# Fitting a nanobody to a TerB family protein

How can a binder cover exposed hydrophobic side chains while satisfying the charged groups, amides and backbone atoms among them? That is the problem posed by this largely helical site on a TerB family tellurite resistance protein from Bacteroidales.

Target sequence: MDALVKSQFLCLYCMVLADGIIDALEMEKLYKIGTEQYGLTQAEITSAVRDAGTSFIFPESLPDKIRLLMNLAEIALADNDIDPTEKALMRKYIIKMGFLESNADGISDFIFSAVQNHLTLEQVLNSISNN

Starting nanobody: QVQLVESGGGSVQAGGSLRLSCAASGVTLSNAASGWFRQAPGKQREFVAAIAAGDGATYYADSVKGRFTITRDNAKNTMYLQMDSLKPEDTAVYYCNAFRLDESRQLYSYWGQGTQVTVSS

Here is the predicted structure of the unmutated complex.
């Protein structure tokens, strides 16, 4: 498994773990994202979650950053509630991706709103880039 | 220096209407995702409505769909929130927001100071 793919997937798994309770709906979304977006087998997903503790490598491109943030938000919204620890983790990842701390809450709100309204990545990118 | 200035807040009876305005300077709203958030006492700030850069696709929170309409006047660089069929649950401070991508791939969020909307039963 590619190190960047593994790292991004583990960020998603940390979101599942954020409230200390592994929720079946969050795990279902995690497996779906892993298979459909990352091309992982269930065995690869199971192996990656057992290896939790690997250093994180964050994507460099804006589209890949937004994709990861949207996937994190989708997991956090699995039961239609956002846990404060999940929101705090989202904020932490935004800063680690190289966005300014002063912008982190605004970016978080934007991403959660986009996922709640079922926007695609293309729609999100187009919504902020009209030039 | 970006400035967003809300106006149009106030008190209204349930079932009534209000129209909020957000005049922008220092940011072109047709080049930003922009919208409205609200915060009631003791609650987290929540999304209300947004309008996309460019073609102006609109998005609404489920709690306001069918009652609120967001629009943008590009010539005035102003966006509006028409709020109809208001309920006491809509009572909050309403904030306009613009969310813009710059050349350095930074995402900037700009906020107005807020305008109070109070809906009495």
């Amino acid at each position: 498994m590619d190190a960047l793919v593994k790292s991004q997937f583990l960020c998603l798994y940390c979101m599942v773990l954020a409230d200390g309770i592994i929720d079946a709906l969050e795990m279902e979304k995690l497996y779906k994202i892993g298979t459909e977006q990352y091309g992982l087998t269930q065995a690869e997903i199971t192996s990656a979650v057992r290896d939790a503790g690997t250093s994180f490598i964050f994507p460099e491109s804006l589209p890949d950053k937004i994709r990861l943030l949207m996937n994190l938000a989708e997991i956090a919204l699995a039961d239609n509630d956002i846990d404060p620890t999940e929101k705090a983790l989202m904020r932490k990842y935004i800063i680690k991706m190289g966005f300014l701390e002063s912008n982190a809450d605004g970016i978080s709100d934007f991403i959660f709103s986009a996922v709640q309204n079922h926007l695609t990545l293309e729609q999100v990118l187009n919504s902020i880039s009209n030039n | 220096q970006v400035q967003l200035v809300e106006s149009g807040g106030g008190s209204v009876q349930a079932g009534g209407s209000l129209r909020l305005s957000c005049a922008a300077s220092g940011v072109t709203l047709s080049n930003a995702a922009s919208g409205w958030f609200r915060q009631a006492p003791g609650k987290q700030r929540e999304f209300v409505a947004a309008i996309a850069a460019g073609d102006g696709a609109t998005y609404y929170a489920d709690s306001v769909k069918g009652r609120f309409t967001i629009t943008r006047d590009n010539a005035k660089n102003t966006m509006y929130l028409q709020m109809d069929s208001l309920k006491p649950e809509d009572t909050a401070v309403y904030y306009c927001n613009a969310f813009r991508l710059d050349e350095s791939r930074q995402l900037y969020s700009y906020w107005g100071q807020g305008t109070q909307v109070t809906v009495s039963s």

All structures and binding outcomes here are predicted, not measured. Numbering runs sequentially along each chain, without an antibody scheme. Each step mutates the nanobody and is compared with the baseline, the best design so far.

## L107H

What happens when histidine replaces this CDR3 leucine? Predicted affinity decreases sharply, and L107 stays. The leucine lies against target F99 and I107, while its backbone hydrogen-bonds to target N103. The variant has no reliable pose, probably because a polar ring suits this hydrophobic patch poorly.

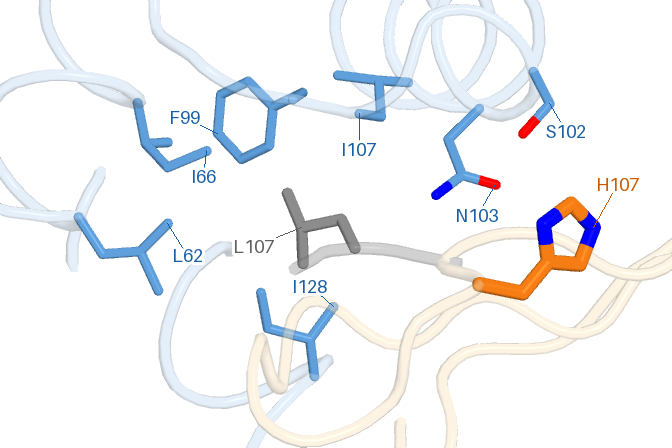
L107H overlaid on the earlier pose, with the old side chain gray, the new one orange and target residues, including F99, N103 and I107, blue. Each close-up shows one of several predicted models, with close polar atoms joined by dashes; the text counts only contacts that most of the models share.

## A33E

How does glutamate fare at this CDR1 position? It ranks far lower and is discarded. Alanine touches target F110, whereas the variant cannot be placed confidently. Burying a charge beside that aromatic ring is a likely cost.

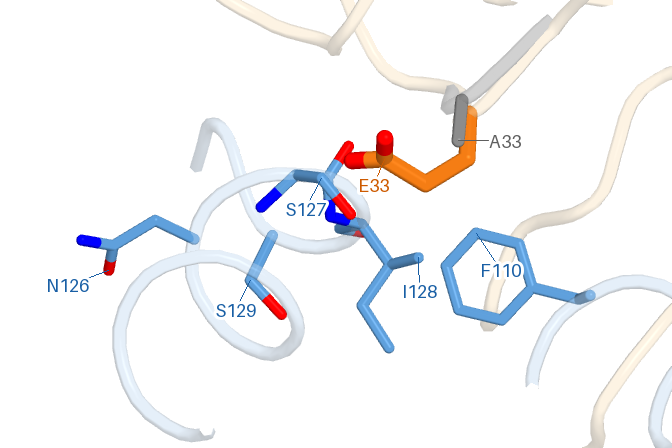
A33E overlaid on the earlier pose, near target F110, S127 and I128.

## N31K and Y108P

What follows from lysine in CDR1 and proline in CDR3? The pair is predicted to be damaging and is dropped. Binder N31 only grazes target I128 and N130, while Y108 rests on target L100. The new pose is uncertain. Proline may distort the loop, but neither mutation is isolated.

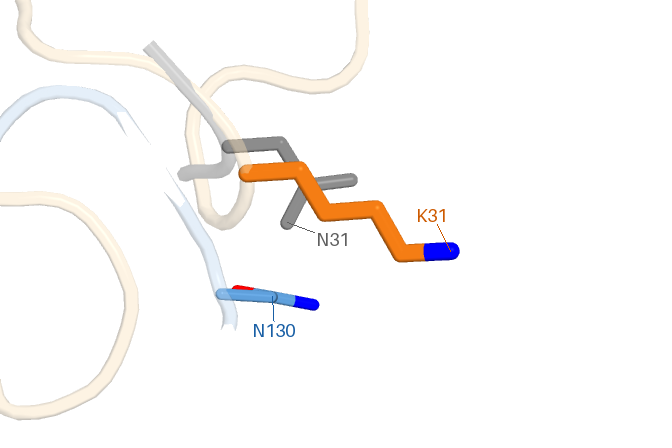
N31K beside target N130.

## Y108Q

Can glutamine stand in for the same tyrosine? The design ranks lower, so Y108 remains. No dependable pose emerges, but a flexible amide plausibly covers target L100 less well than an aromatic ring does.

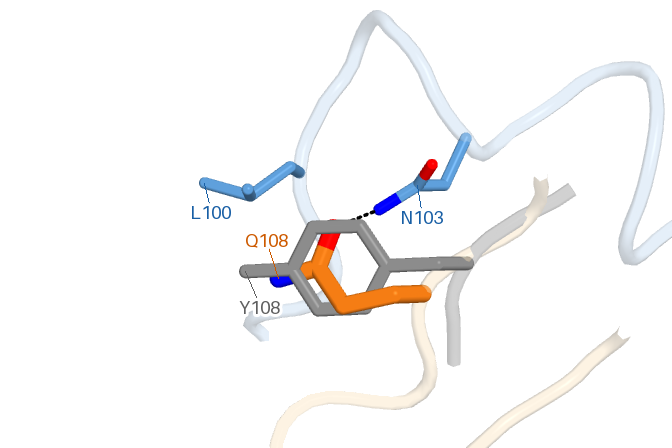
Y108Q with target L100 and N103.

## R105D

What does reversing this CDR3 charge do? Predicted affinity increases, and D105 enters the baseline. Arginine merely brushes target L62 and F99, whereas aspartate settles against L62. Its shorter length or negative charge may help the loop sit there.

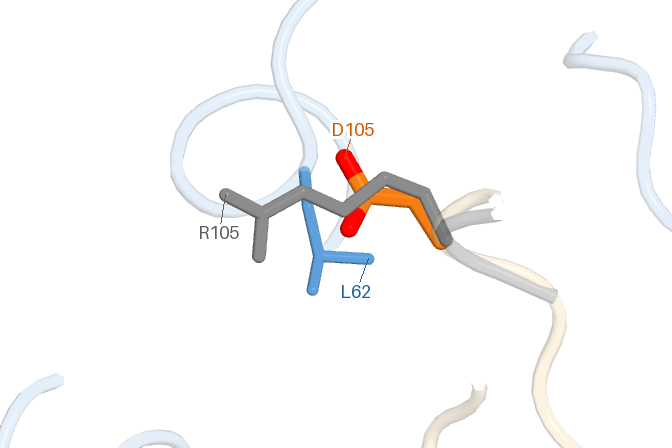
R105D beside target L62.

## D105N

How does aspartate's neutral counterpart compare? Asparagine ranks lower, and D105 is retained. Both touch target L62, so the contacts do not explain the difference. Their similar size suggests that charge matters as well as length.

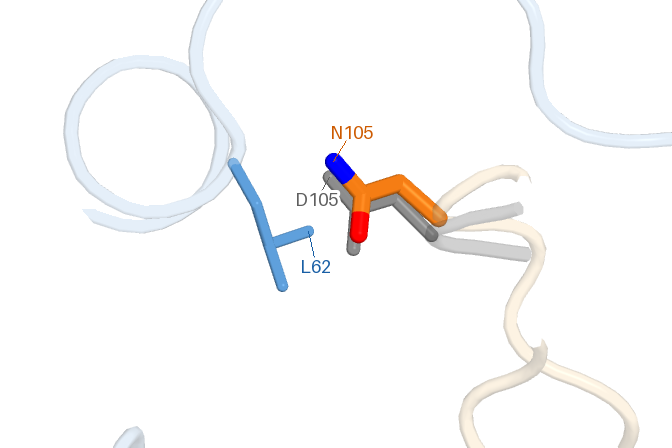
D105N beside target L62.

## N31L and S109H

What comes of pairing leucine in CDR1 with histidine in CDR3? Predicted affinity falls steeply, and neither is kept. In the baseline, N31 hydrogen-bonds to target N130 and S109 sits against target G106. The variant lacks a trustworthy pose, and either mutation could be responsible.

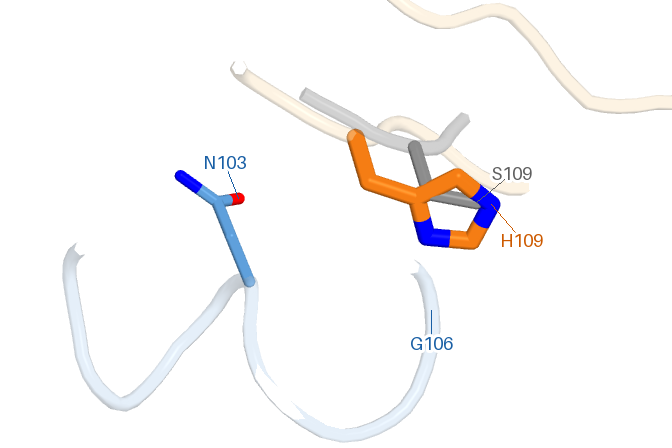
S109H with target N103 and G106.

## Q106R

How does arginine do in place of this CDR3 glutamine? It is predicted to be severely damaging, so Q106 stays. Glutamine hydrogen-bonds to the backbone of target G98 and L100 and also leans on L100. Arginine gives no convincing pose, perhaps because its longer, charged side chain cannot reproduce that geometry.

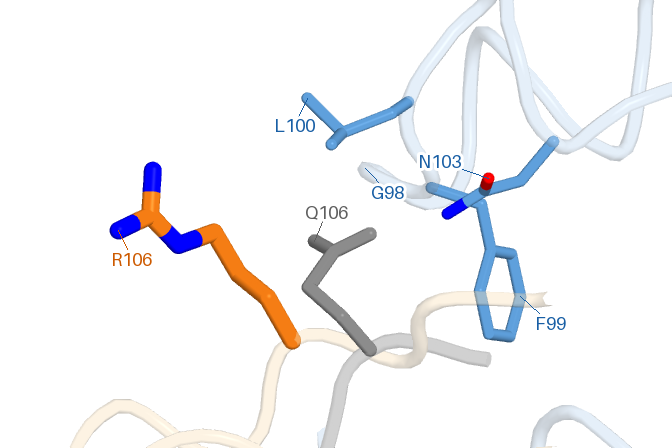
Q106R near target G98, F99 and L100.

## N31S and A53D

What is the effect of serine in CDR1 with aspartate in CDR2? The pair ranks far lower and is set aside. Binder N31 bonds to target N130, while A53 touches target I128 and makes a backbone-to-backbone hydrogen bond with target S127. The variant's placement is unresolved. Aspartate may disturb that close approach, though serine could also contribute.

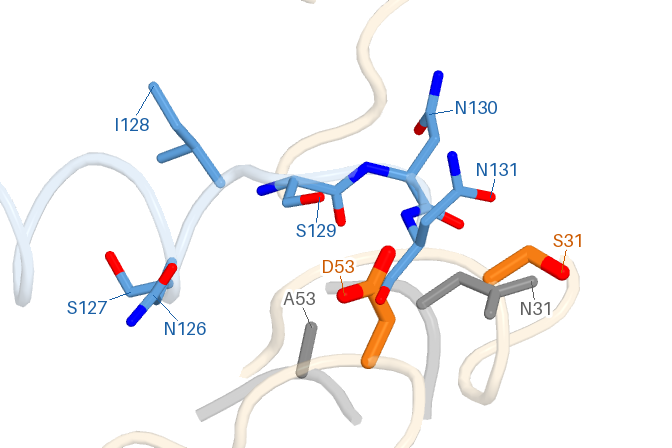
A53D and N31S near target S127, I128 and N130.

## Q106H and Y108E

What if these CDR3 positions change together? Predicted affinity decreases greatly, leaving the baseline as it is. Q106 bonds to the target backbone at G98 and L100, and Y108 contacts target L100 and N103. No reliable pose remains. The loss agrees with the single mutations at both positions but cannot be divided between them.

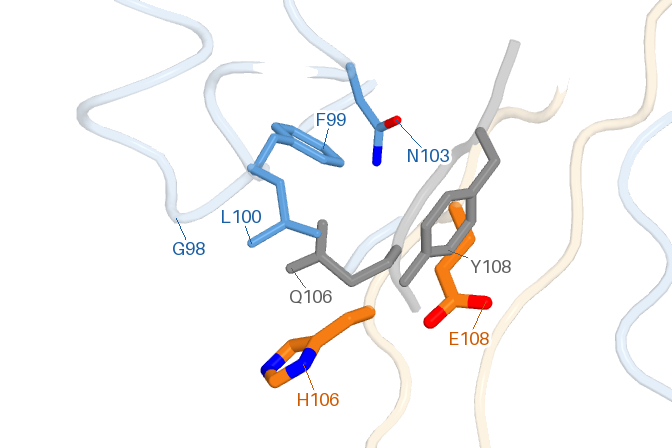
Q106H and Y108E with target G98, F99, L100 and N103.

## A33L and F99L

What happens when both binder positions become leucine? The pair is predicted to be advantageous and becomes the baseline. A33 touches target S127 in the preceding baseline, whereas L33 reaches target F110, S127 and I128. Binder F99 contacts target I107, F110 and I128, of which L99 keeps F110.

Elsewhere, binder F37 gains contact with target D109, L107 reaches target I128, and the S109 backbone bonds to target N103. Binder F47 and Y108 lose contact with target N117 and N103, respectively. Enlarging one side chain while shrinking the other may improve the fit around F110, but the credit belongs to the pair.

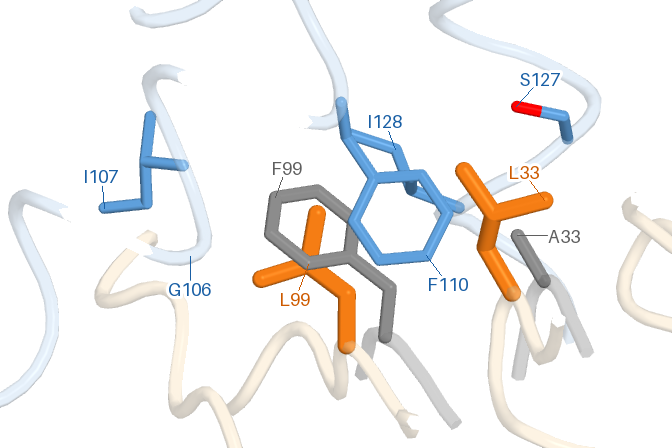
F99L and A33L around target I107, F110, S127 and I128.

## A32P and L101F

How do proline in CDR1 and phenylalanine in CDR3 fare? They rank far lower and are dropped. A32 has no persistent target contact, while L101 nestles against target L62 and I128. The variant cannot be positioned with confidence. Proline might reshape CDR1, or the larger ring might crowd the interface.

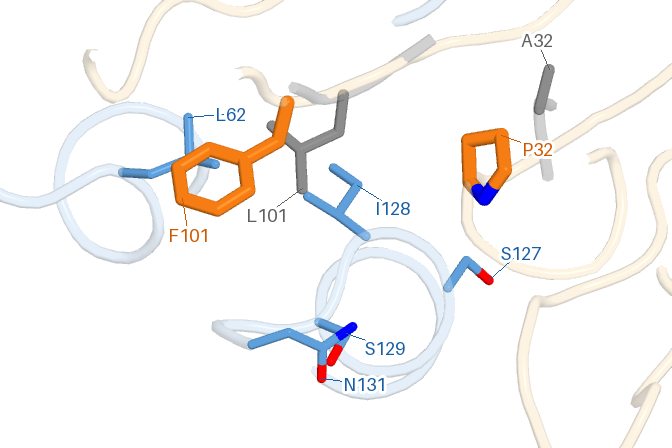
L101F and A32P near target L62, S127 and I128.

## N31H

What does histidine alone do here? It is predicted to be tolerated, with no clear gain, so N31 stays. Asparagine only skims target N130 in this baseline, whereas histidine rests against it and forms a hydrogen bond. An added bond evidently need not raise the rank.

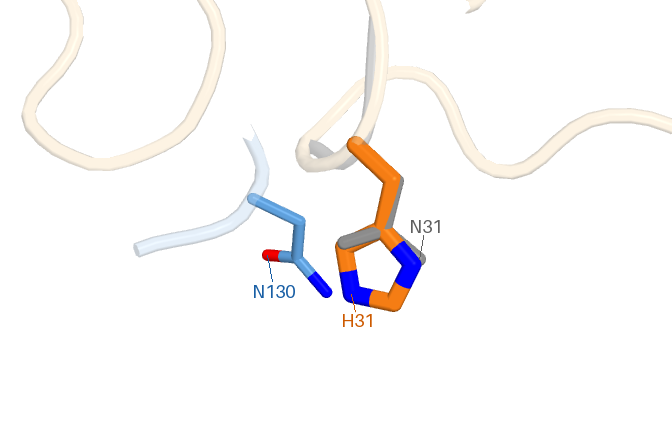
N31H beside target N130.

## S109R

How does arginine compare with this small CDR3 serine? Predicted affinity is essentially unchanged, and S109 is retained. Serine touches target N103 and bonds to it through its own backbone. Arginine instead lies against target G106 and bonds to that residue's backbone.

Binder F47 shifts from target S113 to N117, Y108 regains target N103, and F37 loses target D109. These exchanges may roughly cancel.

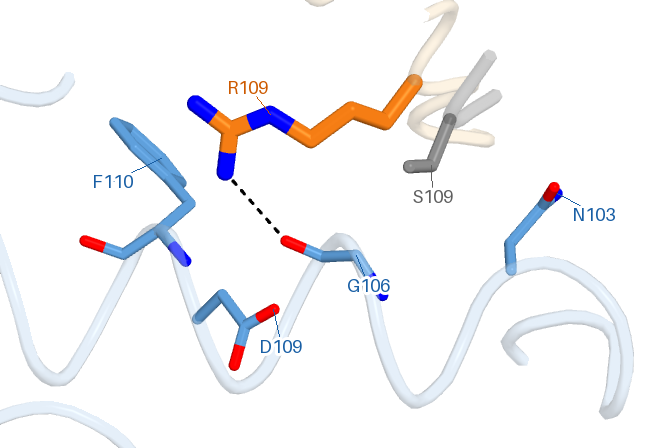
S109R with target N103, G106, D109 and F110.

## R100K

Does swapping one positive CDR3 residue for another matter? The design ranks higher, and K100 joins the baseline. Neither residue touches the target consistently. Elsewhere, binder A53 gains contact with target S129, and Y59 meets and hydrogen-bonds to target S113. The benefit may be indirect, perhaps through loop conformation.

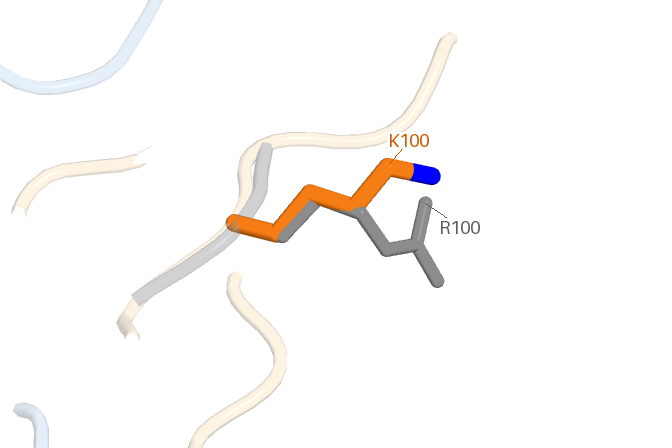
R100K, with no target residue close enough to be drawn.

## Y59N and S109L

What results from asparagine in CDR2 and leucine in CDR3? The pair is predicted to be strongly damaging and is not kept. Y59 bonds to target S113 and spreads across target S113, A114, N117 and L119. S109 contacts target N103 and G106. The variant has no dependable pose. Losing the broad tyrosine surface is a plausible cause, though leucine's share is unknown.

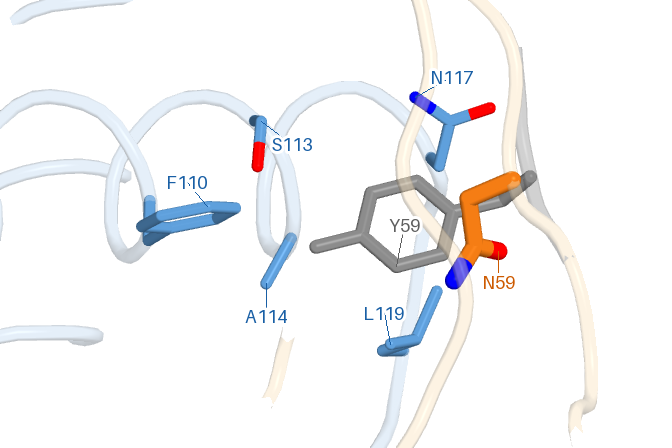
Y59N overlaid on the earlier pose, near target S113, A114, N117 and L119.

## The resulting design

The best design carries A33L, F99L, R100K and R105D. It ranks far higher than the start and has a confidently predicted interface.

Final sequence: QVQLVESGGGSVQAGGSLRLSCAASGVTLSNALSGWFRQAPGKQREFVAAIAAGDGATYYADSVKGRFTITRDNAKNTMYLQMDSLKPEDTAVYYCNALKLDESDQLYSYWGQGTQVTVSS

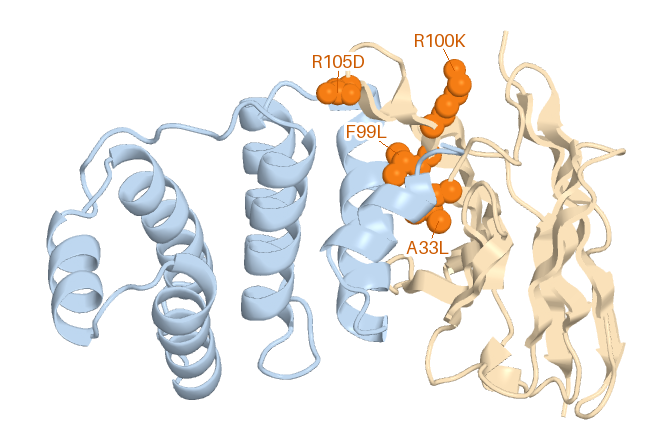
The final complex, with the target pale blue, the binder pale orange and side chains that differ from the start as orange spheres.

## What this target wants

The predictions favor a hydrophobic center, with binder leucines at 33, 99, 101 and 107 covering target L62, F99, I107, F110 and I128. Around it, they favor Q106 for bonding to the target backbone, Y108 against target L100, and aspartate over arginine or asparagine at 105. Lysine is preferred to arginine at binder position 100, despite making no steady contact.

The modelled interface also uses binder Y59, the backbone of A53 and a salt bridge from R45 to target D109, although no single mutation tests them. Binder positions 31 and 109 allow some latitude, accepting histidine and arginine, respectively.

The predictions argue against glutamate at 33, histidine at 107, arginine at 106 and glutamine at 108. More broadly, they favor keeping polar groups out of the hydrophobic center and preserving the hydrogen bonds to the target's backbone around it.